A lysine stands among the leucines of one helical surface of riboflavin kinase from the Asgard group, placing a positive charge beside a largely hydrophobic patch. An 88-residue minibinder meets this surface mainly through its first and third helices.

Target sequence: MELHEVMLLFKSNQEKDLIFGSSLKFNSKQLAVILKLGLYGAIHHPIDITSRELGQHLGVSQQTAARYLVDLEKNHLIERTRTSRGQSVKITKIGRELLENLGIMITKALFSDQHSVIIQGKIESGLGEGAWYISQEEYLRQFNEIFGFKPYPGTLNIRMLTVDDLKKVAQVRQSEPYIIHGFTKKDRKFGDVLSYRVNFQDGTIGALIIPSRTHHEKDIIELVAPVNLRKQLADDGEPPLRDGTTIKFEVLLHK

Starting binder: MTRRERARAMFRGLLDIAVLAFLLLDDVDMSVEEFEQALEDQAQQFLDAHGAELTDAEIERYRELAQEIIDFFVEMRRALMREYAANN

This is the structural model for those sequences.
């Protein structure tokens, strides 16, 4: 059985067309080599690499590595130019498309039960109510049980400024949330809070929350974390992040 | 190393598991158990080389993601071996 036949068993018809196109003649070793060359940056710029170096990086002989490069060139996946120290190798447009399709496949394998989106927006001050609301003991217990942390008392409000980020927020809202259940305390009702896992650029883990309240502005989201995010996301020695500062964060989605 | 640089290193380490898996995938003389062990050894090689530079949380995350990649390719290898056996 050819490798492309096995890979097609795991994918829909649309994914088969995306990953492999209508005619795939590559074997698994050619996929290994194109992926390795991509890791060296050969998509963006020619790289200098000898067949001996490539063989060492792959754990194969120099002669085997040289044969792999000839096969990739014959299939128009790379271009080579001789240099005084060996050769210069660049991945072609066709090779880049193949590598991007392999990247999609590997990403789906890594996140088989979830997707993620990278969202960007500007910090904005809220009405100050989040600190008291999110710090309720019954909410903290549930956040700790679900996400492994108790939120710092306060939410960070983020305003979306682009259509693309608004579309990503809409995608988040359509995805299955973790539900932080509401409760009643001293005759006051606290609503359900829909939540999603968030990774910040500094490695801080947090959550995007959607309280049950009616939103007047659909372009604002709220973030929580175990730390003060304005302070945590600031560069060392800098003051806490101010309103209008742009941040990026990754939201993890369930299927 | 910055957090961003560590994340890039981890991602490259994960993709090196896929490189090895594709390189070995059609080796008919390798058992599925040997194939899996080779991928696990590749994952451990990354941690041996870079683990001191990572936080405990980053190491745990790498192990989880590495296992997802390994499981994906092990299942692909099993499917290939089943088809090979059915045709011989």
């Amino acid at each position: 059985m050819e490798l492309h036949e096995v890979m097609l068993l795991f994918k829909s018809n649309q994914e088969k067309d995306l990953i492999f196109g209508s005619s795939l003649k590559f074997n698994s070793k050619q996929l290994a080599v194109i992926l390795k060359l991509g890791l060296y940056g050969a998509i963006h710029h020619p790289i200098d690499i000898t067949s001996r170096e490539l063989g060492q990086h792959l754990g194969v002989s120099q002669q085997t590595a040289a044969r792999y490069l000839v096969d990739l060139e014959k299939n128009h996946l790379i271009e080579r130019t001789r240099t005084s120290r060996g050769q210069s190798v660049k991945i072609t447009k066709i090779g880049r498309e193949l590598l991007e399709n392999l990247g999609i496949m590997i990403t789906k394998a890594l996140f088989s039960d979830q997707h993620s989106v990278i969202i960007q927006g500007k910090i904005e001050s809220g009405l100050g109510e989040g600190a008291w609301y999110i710090s309720q003991e019954e909410y903290l217990r549930q956040f700790n049980e679900i996400f492994g942390f108790k939120p710092y008392p306060g939410t960070l409000n983020i305003r979306m400024l682009t259509v693309d980020d608004l579309k990503k927020v809409a995608q988040v809202r359509q995805s299955e949330p973790y539900i932080i259940h509401g409760f009643t305390k001293k005759d006051r009702k606290f609503g359900d809070v829909l939540s999603y896992r968030v990774n910040f650029q500094d490695g801080t883990i947090g959550a995007l929350i959607i309280p049950s309240r009616t939103h007047h502005e659909k372009d604002i989201i709220e973030l929580v974390a175990p730390v003060n995010l304005r302070k945590q996301l600031a560069d060392d020695g800098e003051p806490p992040l101010r309103d209008g500062t742009t941040i990026k964060f990754e939201v993890l989605l369930h299927k | 190393m910055t957090r961003r640089e560590r994340a890039r290193a981890m991602f490259r380490g994960l993709l090196d598991i896929a490189v090895l898996a594709f390189l070995l995938l059609d080796d008919v003389d390798m058992s599925v158990e040997e194939f899996e062990q080779a991928l696990e050894d590749q994952a451990q090689q990354f941690l041996d080389a870079h683990g001191a530079e990572l936080t405990d949380a980053e190491i745990e995350r790498y192990r989880e993601l590495a296992q997802e990649i390994i499981d994906f390719f092990v299942e692909m290898r099993r499917a290939l071996m089943r088809e090979y056996a059915a045709n011989n």

All structures and outcomes here are computed, and none has been confirmed by experiment.

## Asp26 to Glu

Changing binder Asp26 to Glu is predicted to be helpful, and the mutation is kept. In the loop after the first helix, Asp forms a salt bridge with target Lys29. Glu, one methylene longer, instead lies against target Ser28 and hydrogen bonds to its backbone and side chain, which may anchor the loop better. Binder Phe72 also gains contact with target Phe10.

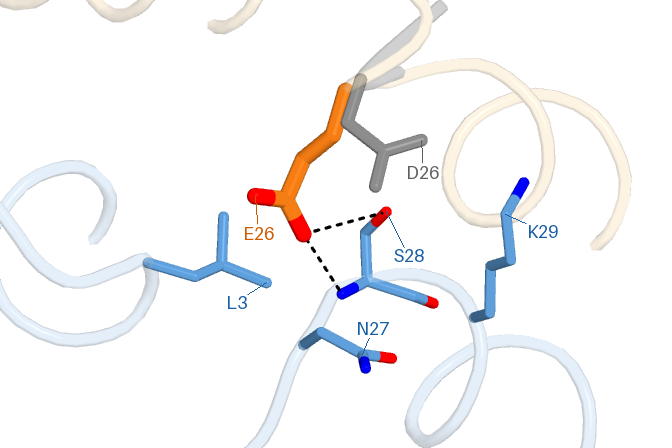
Asp26 to Glu, with the old side chain gray, the new one orange, and target Asn27, Ser28 and Lys29 blue. The close-ups each come from a single predicted structure, whose polar contacts are dashed; some don't hold up in repeat predictions, and the text doesn't count them.

## Leu23 to Val

Predicted binding is much weaker when binder Leu23 becomes Val. This first-helix leucine touches target Ala32 and Tyr68, while its backbone hydrogen bonds to target Lys29. The mutant cannot be placed reliably, perhaps because valine has less reach and suits a helix less well.

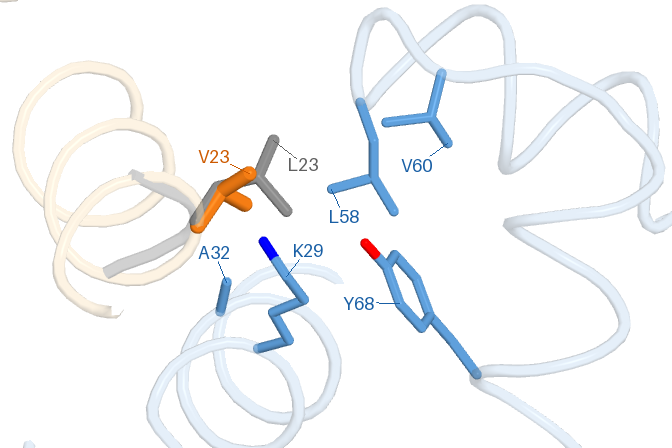
Leu23 to Val, overlaid on the earlier pose, with target Lys29, Ala32 and Tyr68.

## Ile69 to Ala

The mutation of Ile69 to Ala, in the binder's third helix, is predicted to be harmful. Ile rests on target Leu110, whereas Ala only grazes it and neighboring Ala109. The binder shifts and gains some contacts, but its Leu65 also leaves target Leu110. Bulk here probably helps seat the helix.

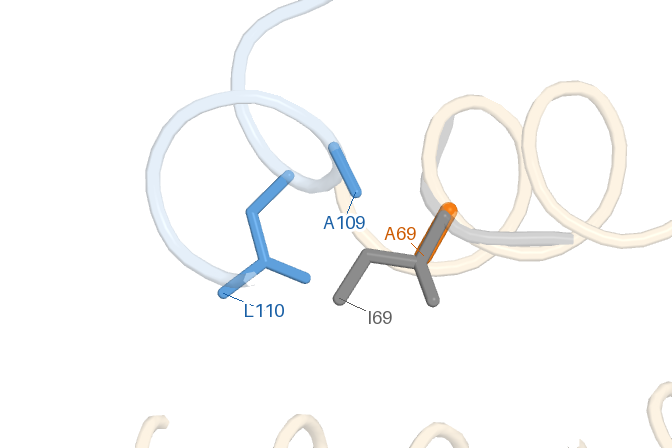
Ile69 to Ala beside target Ala109 and Leu110, with the old binder overlaid on the new pose.

## Glu26 to Gln

Mutating binder Glu26 to Gln is predicted to be strongly deleterious. The arrangement with hydrogen bonds to target Ser28 gives way to an uncertain pose. Since Gln is almost the same size as Glu, the charged carboxylate, a stronger hydrogen bond acceptor, seems to matter.

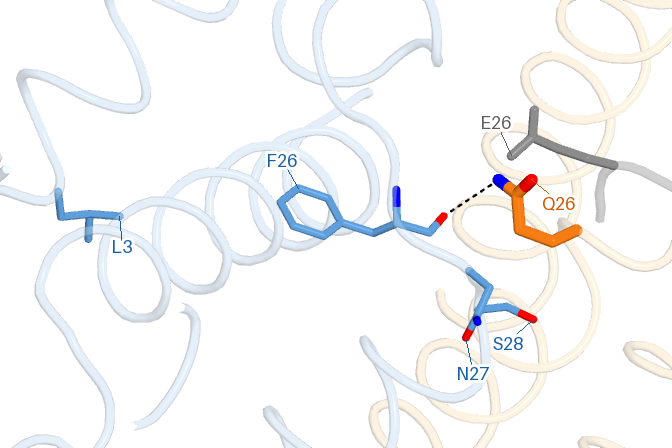
Glu26 to Gln near target Phe26, Asn27 and Ser28.

## Phe22 to Leu

With binder Phe22 changed to Leu, predicted binding is weaker. The ring projects from the first helix among target Met7, Leu31, Ala32, Leu35 and Leu102. Leu retains much of this packing and the backbone hydrogen bond to target Ser28, but misses Met7 and Leu35, and the pose shifts. It appears to underfill the pocket.

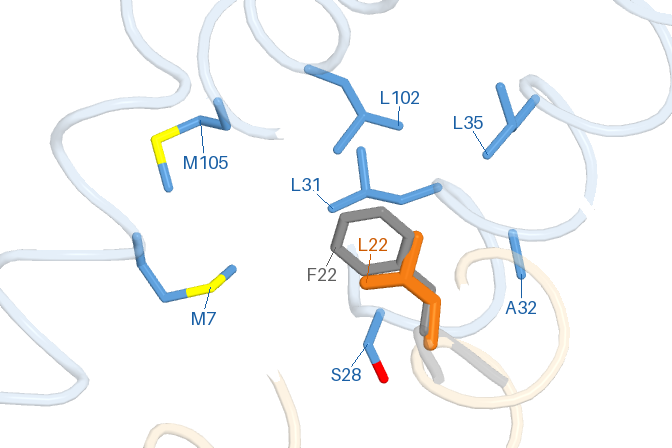
Phe22 to Leu among target Met7, Leu31, Leu35 and Leu102.

## Phe22 to Ser

Binder Phe22 to Ser is predicted to be very harmful. A small polar group replaces the ring that lay against target Leu31, Leu35 and Leu102, and no dependable pose emerges. The order Phe, Leu, Ser suggests that this pocket rewards hydrophobic bulk.

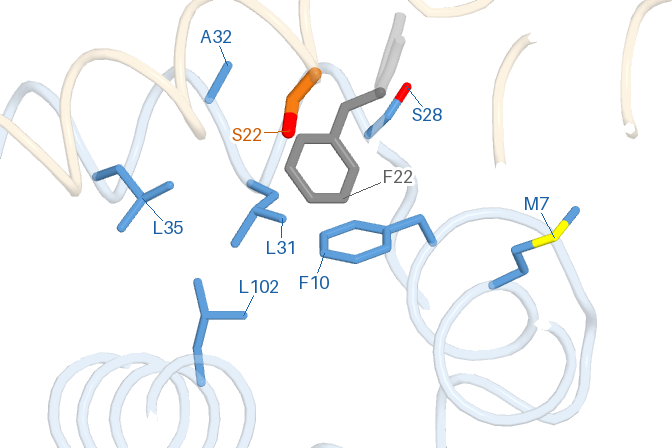
Phe22 to Ser among target Leu31, Ala32, Leu35 and Leu102.

## Asp16 to Glu

Predicted binding is stronger after mutation of binder Asp16 to Glu, which joins Glu26 in the best design so far. Either acid forms a salt bridge from the first helix to target Lys36, but Glu also packs against the lysine. Its extra methylene plausibly adds nonpolar contact while preserving the charge pair.

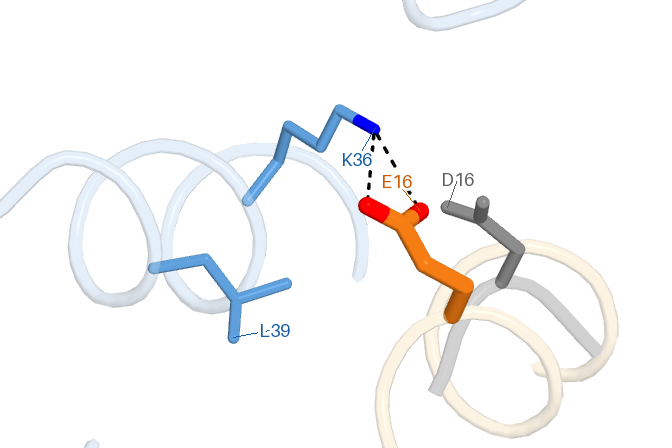
Asp16 to Glu beside target Lys36 and Leu39.

## Val19 to Met

Changing binder Val19 to Met is predicted to be highly deleterious. Val, on the first helix, sits against target Ala32, Leu35 and Lys36. Met keeps these partners and reaches target Leu58, but binder Glu16 loses its packing against Lys36, and binder Phe22 loses Leu35. The longer side chain may disturb the fit of its neighbors.

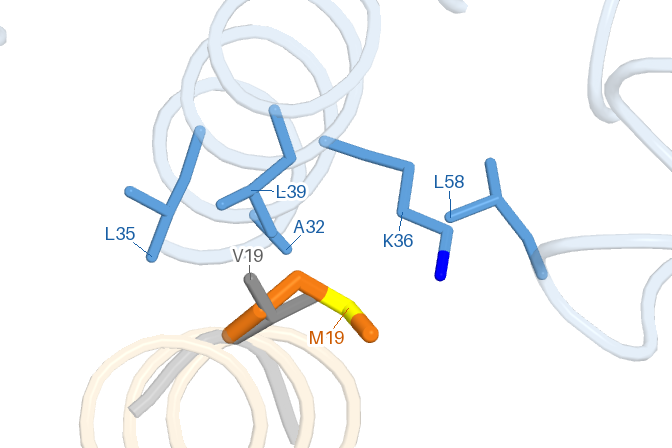
Val19 to Met among target Ala32, Leu35, Lys36 and Leu58.

## Leu65 to Ile

Predicted binding is far weaker for Leu65 to Ile, in the binder's third helix. Both isomers touch target Leu110, so the local contact does not explain the result. Farther away, binder Leu15 and Ala18 lose target Ile106, and binder Phe22 loses target Leu35. Branching nearer the backbone may alter how the helices sit together.

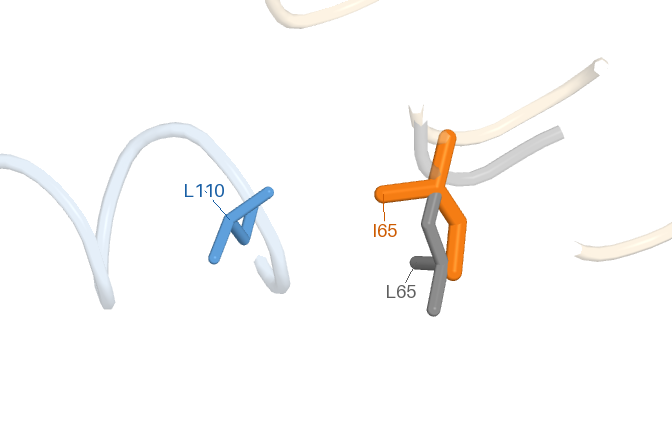
Leu65 to Ile beside target Leu110.

## Arg12 to Asn

Binder Arg12 to Asn is predicted to be neutral, and Arg is retained. From the first helix, Arg lies against target Leu39 and hydrogen bonds to its backbone. Asn keeps only the packing, which suggests that the hydrogen bond is dispensable.

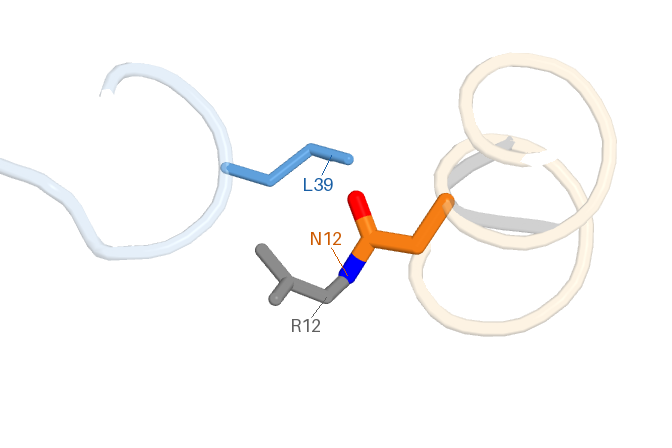
Arg12 to Asn near target Leu39, with the old binder overlaid on the new pose.

## Glu26 to Leu

Turning binder Glu26 to Leu is predicted to be severely harmful. A hydrocarbon side chain cannot accept the hydrogen bond that Glu takes from the backbone of target Ser28. That loss may be why the mutant has no convincing placement.

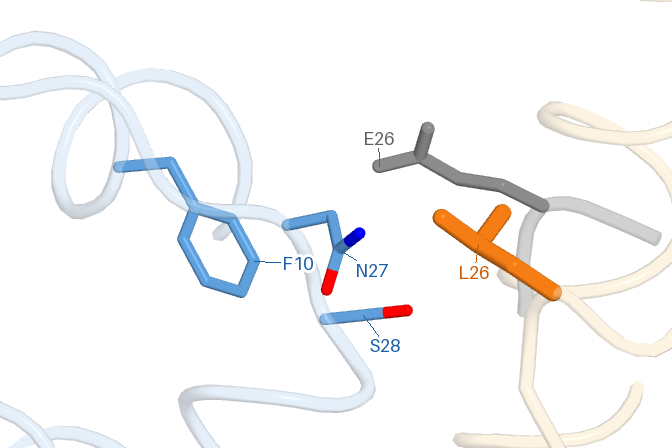
Glu26 to Leu near target Phe10, Asn27 and Ser28.

## Arg12 to Tyr

When binder Arg12 changes to Tyr, predicted binding is much weaker. Arg contacts target Leu39, but the mutant's pose is too uncertain to assign contacts. Because Asn manages without the hydrogen bond, the rigid, bulky ring is the likelier cause.

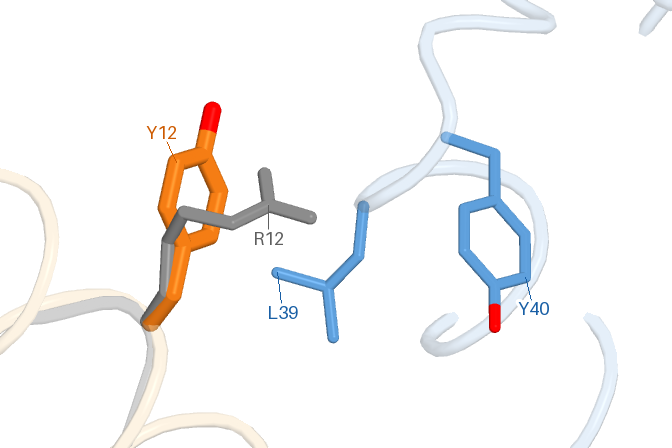
Arg12 to Tyr, overlaid on the earlier pose, with target Leu39 and Tyr40.

## Glu26 to Tyr

The mutation of binder Glu26 to Tyr is predicted to be strongly deleterious. Glu sits against target Ser28, whereas the mutant finds no reliable position. Amide, aliphatic and aromatic replacements all fare badly, pointing to a preference for an acid in this loop.

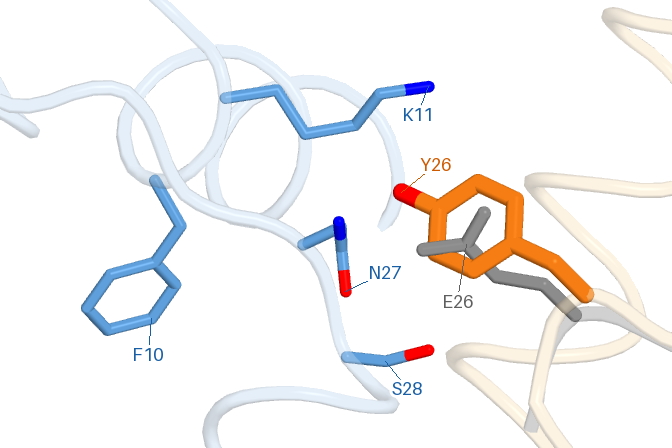
Glu26 to Tyr near target Phe10, Lys11, Asn27 and Ser28.

## Val19 to Trp

Binder Val19 to Trp makes predicted binding far weaker. The space that Val occupies against target Ala32, Leu35 and Lys36 is probably too tight for an indole. No trustworthy pose is available to confirm this, although the Met mutant also suggests a size limit.

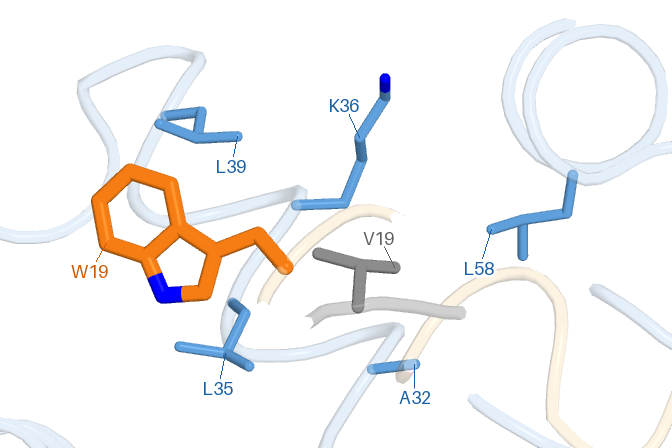
Val19 to Trp among target Ala32, Leu35, Lys36 and Leu39.

## Arg12 to Val

Changing binder Arg12 to Val is predicted to be very harmful. Like Asn, Val touches target Leu39 without the hydrogen bond, so local contacts do not account for the difference. Distant binder Glu26 loses its bond to the backbone of target Ser28, perhaps because valine's low helix propensity unsettles the intervening helix.

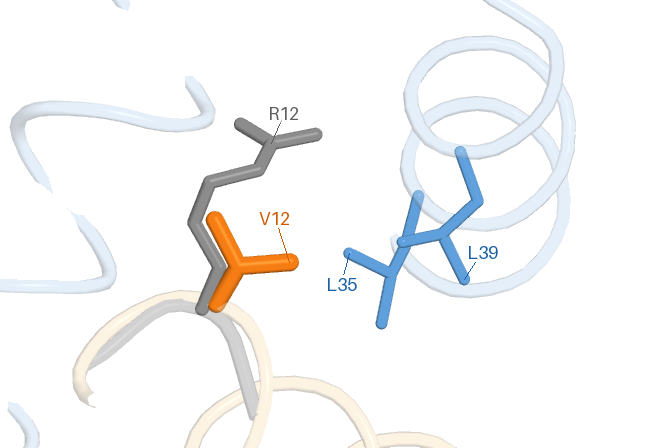
Arg12 to Val near target Leu35 and Leu39, with the old binder overlaid on the new pose.

## Glu68 to Arg

Glu68 to Arg, in the binder's third helix, is predicted to be highly beneficial and is kept. Glu only brushes target Ala109, Leu110 and Ser112. Arg hydrogen bonds to the backbone of target Leu110 and forms a salt bridge with target Asp113. A long cation probably suits this spot, where a target helix ends beside an acidic loop residue. Binder Phe22 also gains packing against target Ser28, and binder Leu65 against target Phe111.

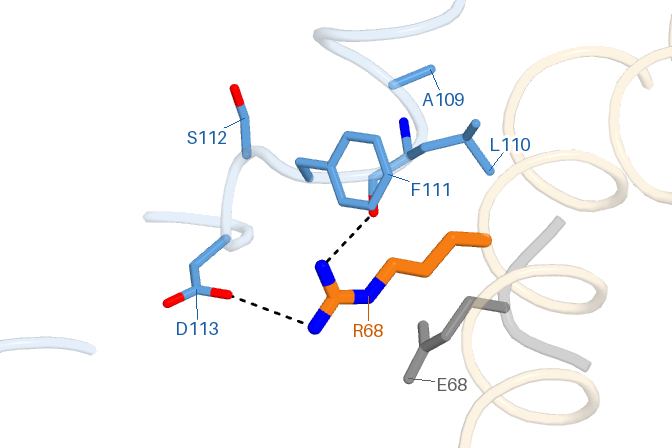
Glu68 to Arg beside target Ala109, Leu110, Ser112 and Asp113.

## What the target wants

The best design overall combines Asp16 to Glu, Asp26 to Glu and Glu68 to Arg, and its predicted binding is much stronger than that of the starting binder.

Final binder: MTRRERARAMFRGLLEIAVLAFLLLEDVDMSVEEFEQALEDQAQQFLDAHGAELTDAEIERYRELAQRIIDFFVEMRRALMREYAANN

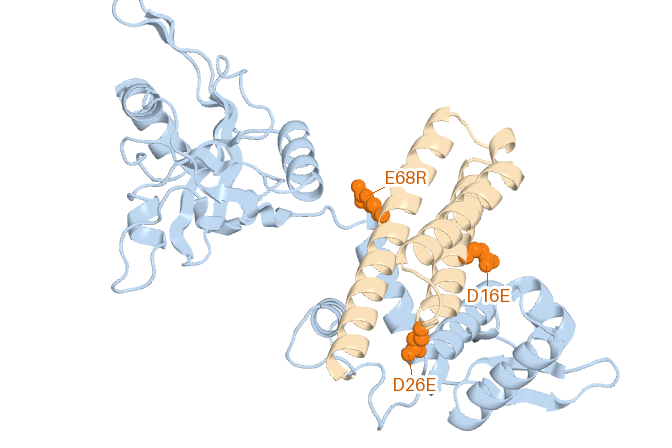
The final complex, with the target pale blue, the binder pale orange, and side chains that differ from the start as orange spheres.

The predictions favor a closely fitted hydrophobic center. On the binder's first helix, this means aromatic Phe22 among the target's leucines, compact Val19 against target Ala32 and Leu35, and Leu23 reaching target Tyr68. On the third helix, Leu65 and Ile69 cover target Leu110.

Around that center, they favor long charged side chains on the binder: Glu16 for target Lys36, Glu26 for target Ser28, and Arg68 for target Asp113 and the nearby backbone. Binder position 12 accepts Arg or Asn.

The predictions disfavor shrinking binder positions 22 or 69, enlarging 19, removing the acid at 26, placing Tyr at 12, or introducing a beta-branched residue at 12, 23 or 65.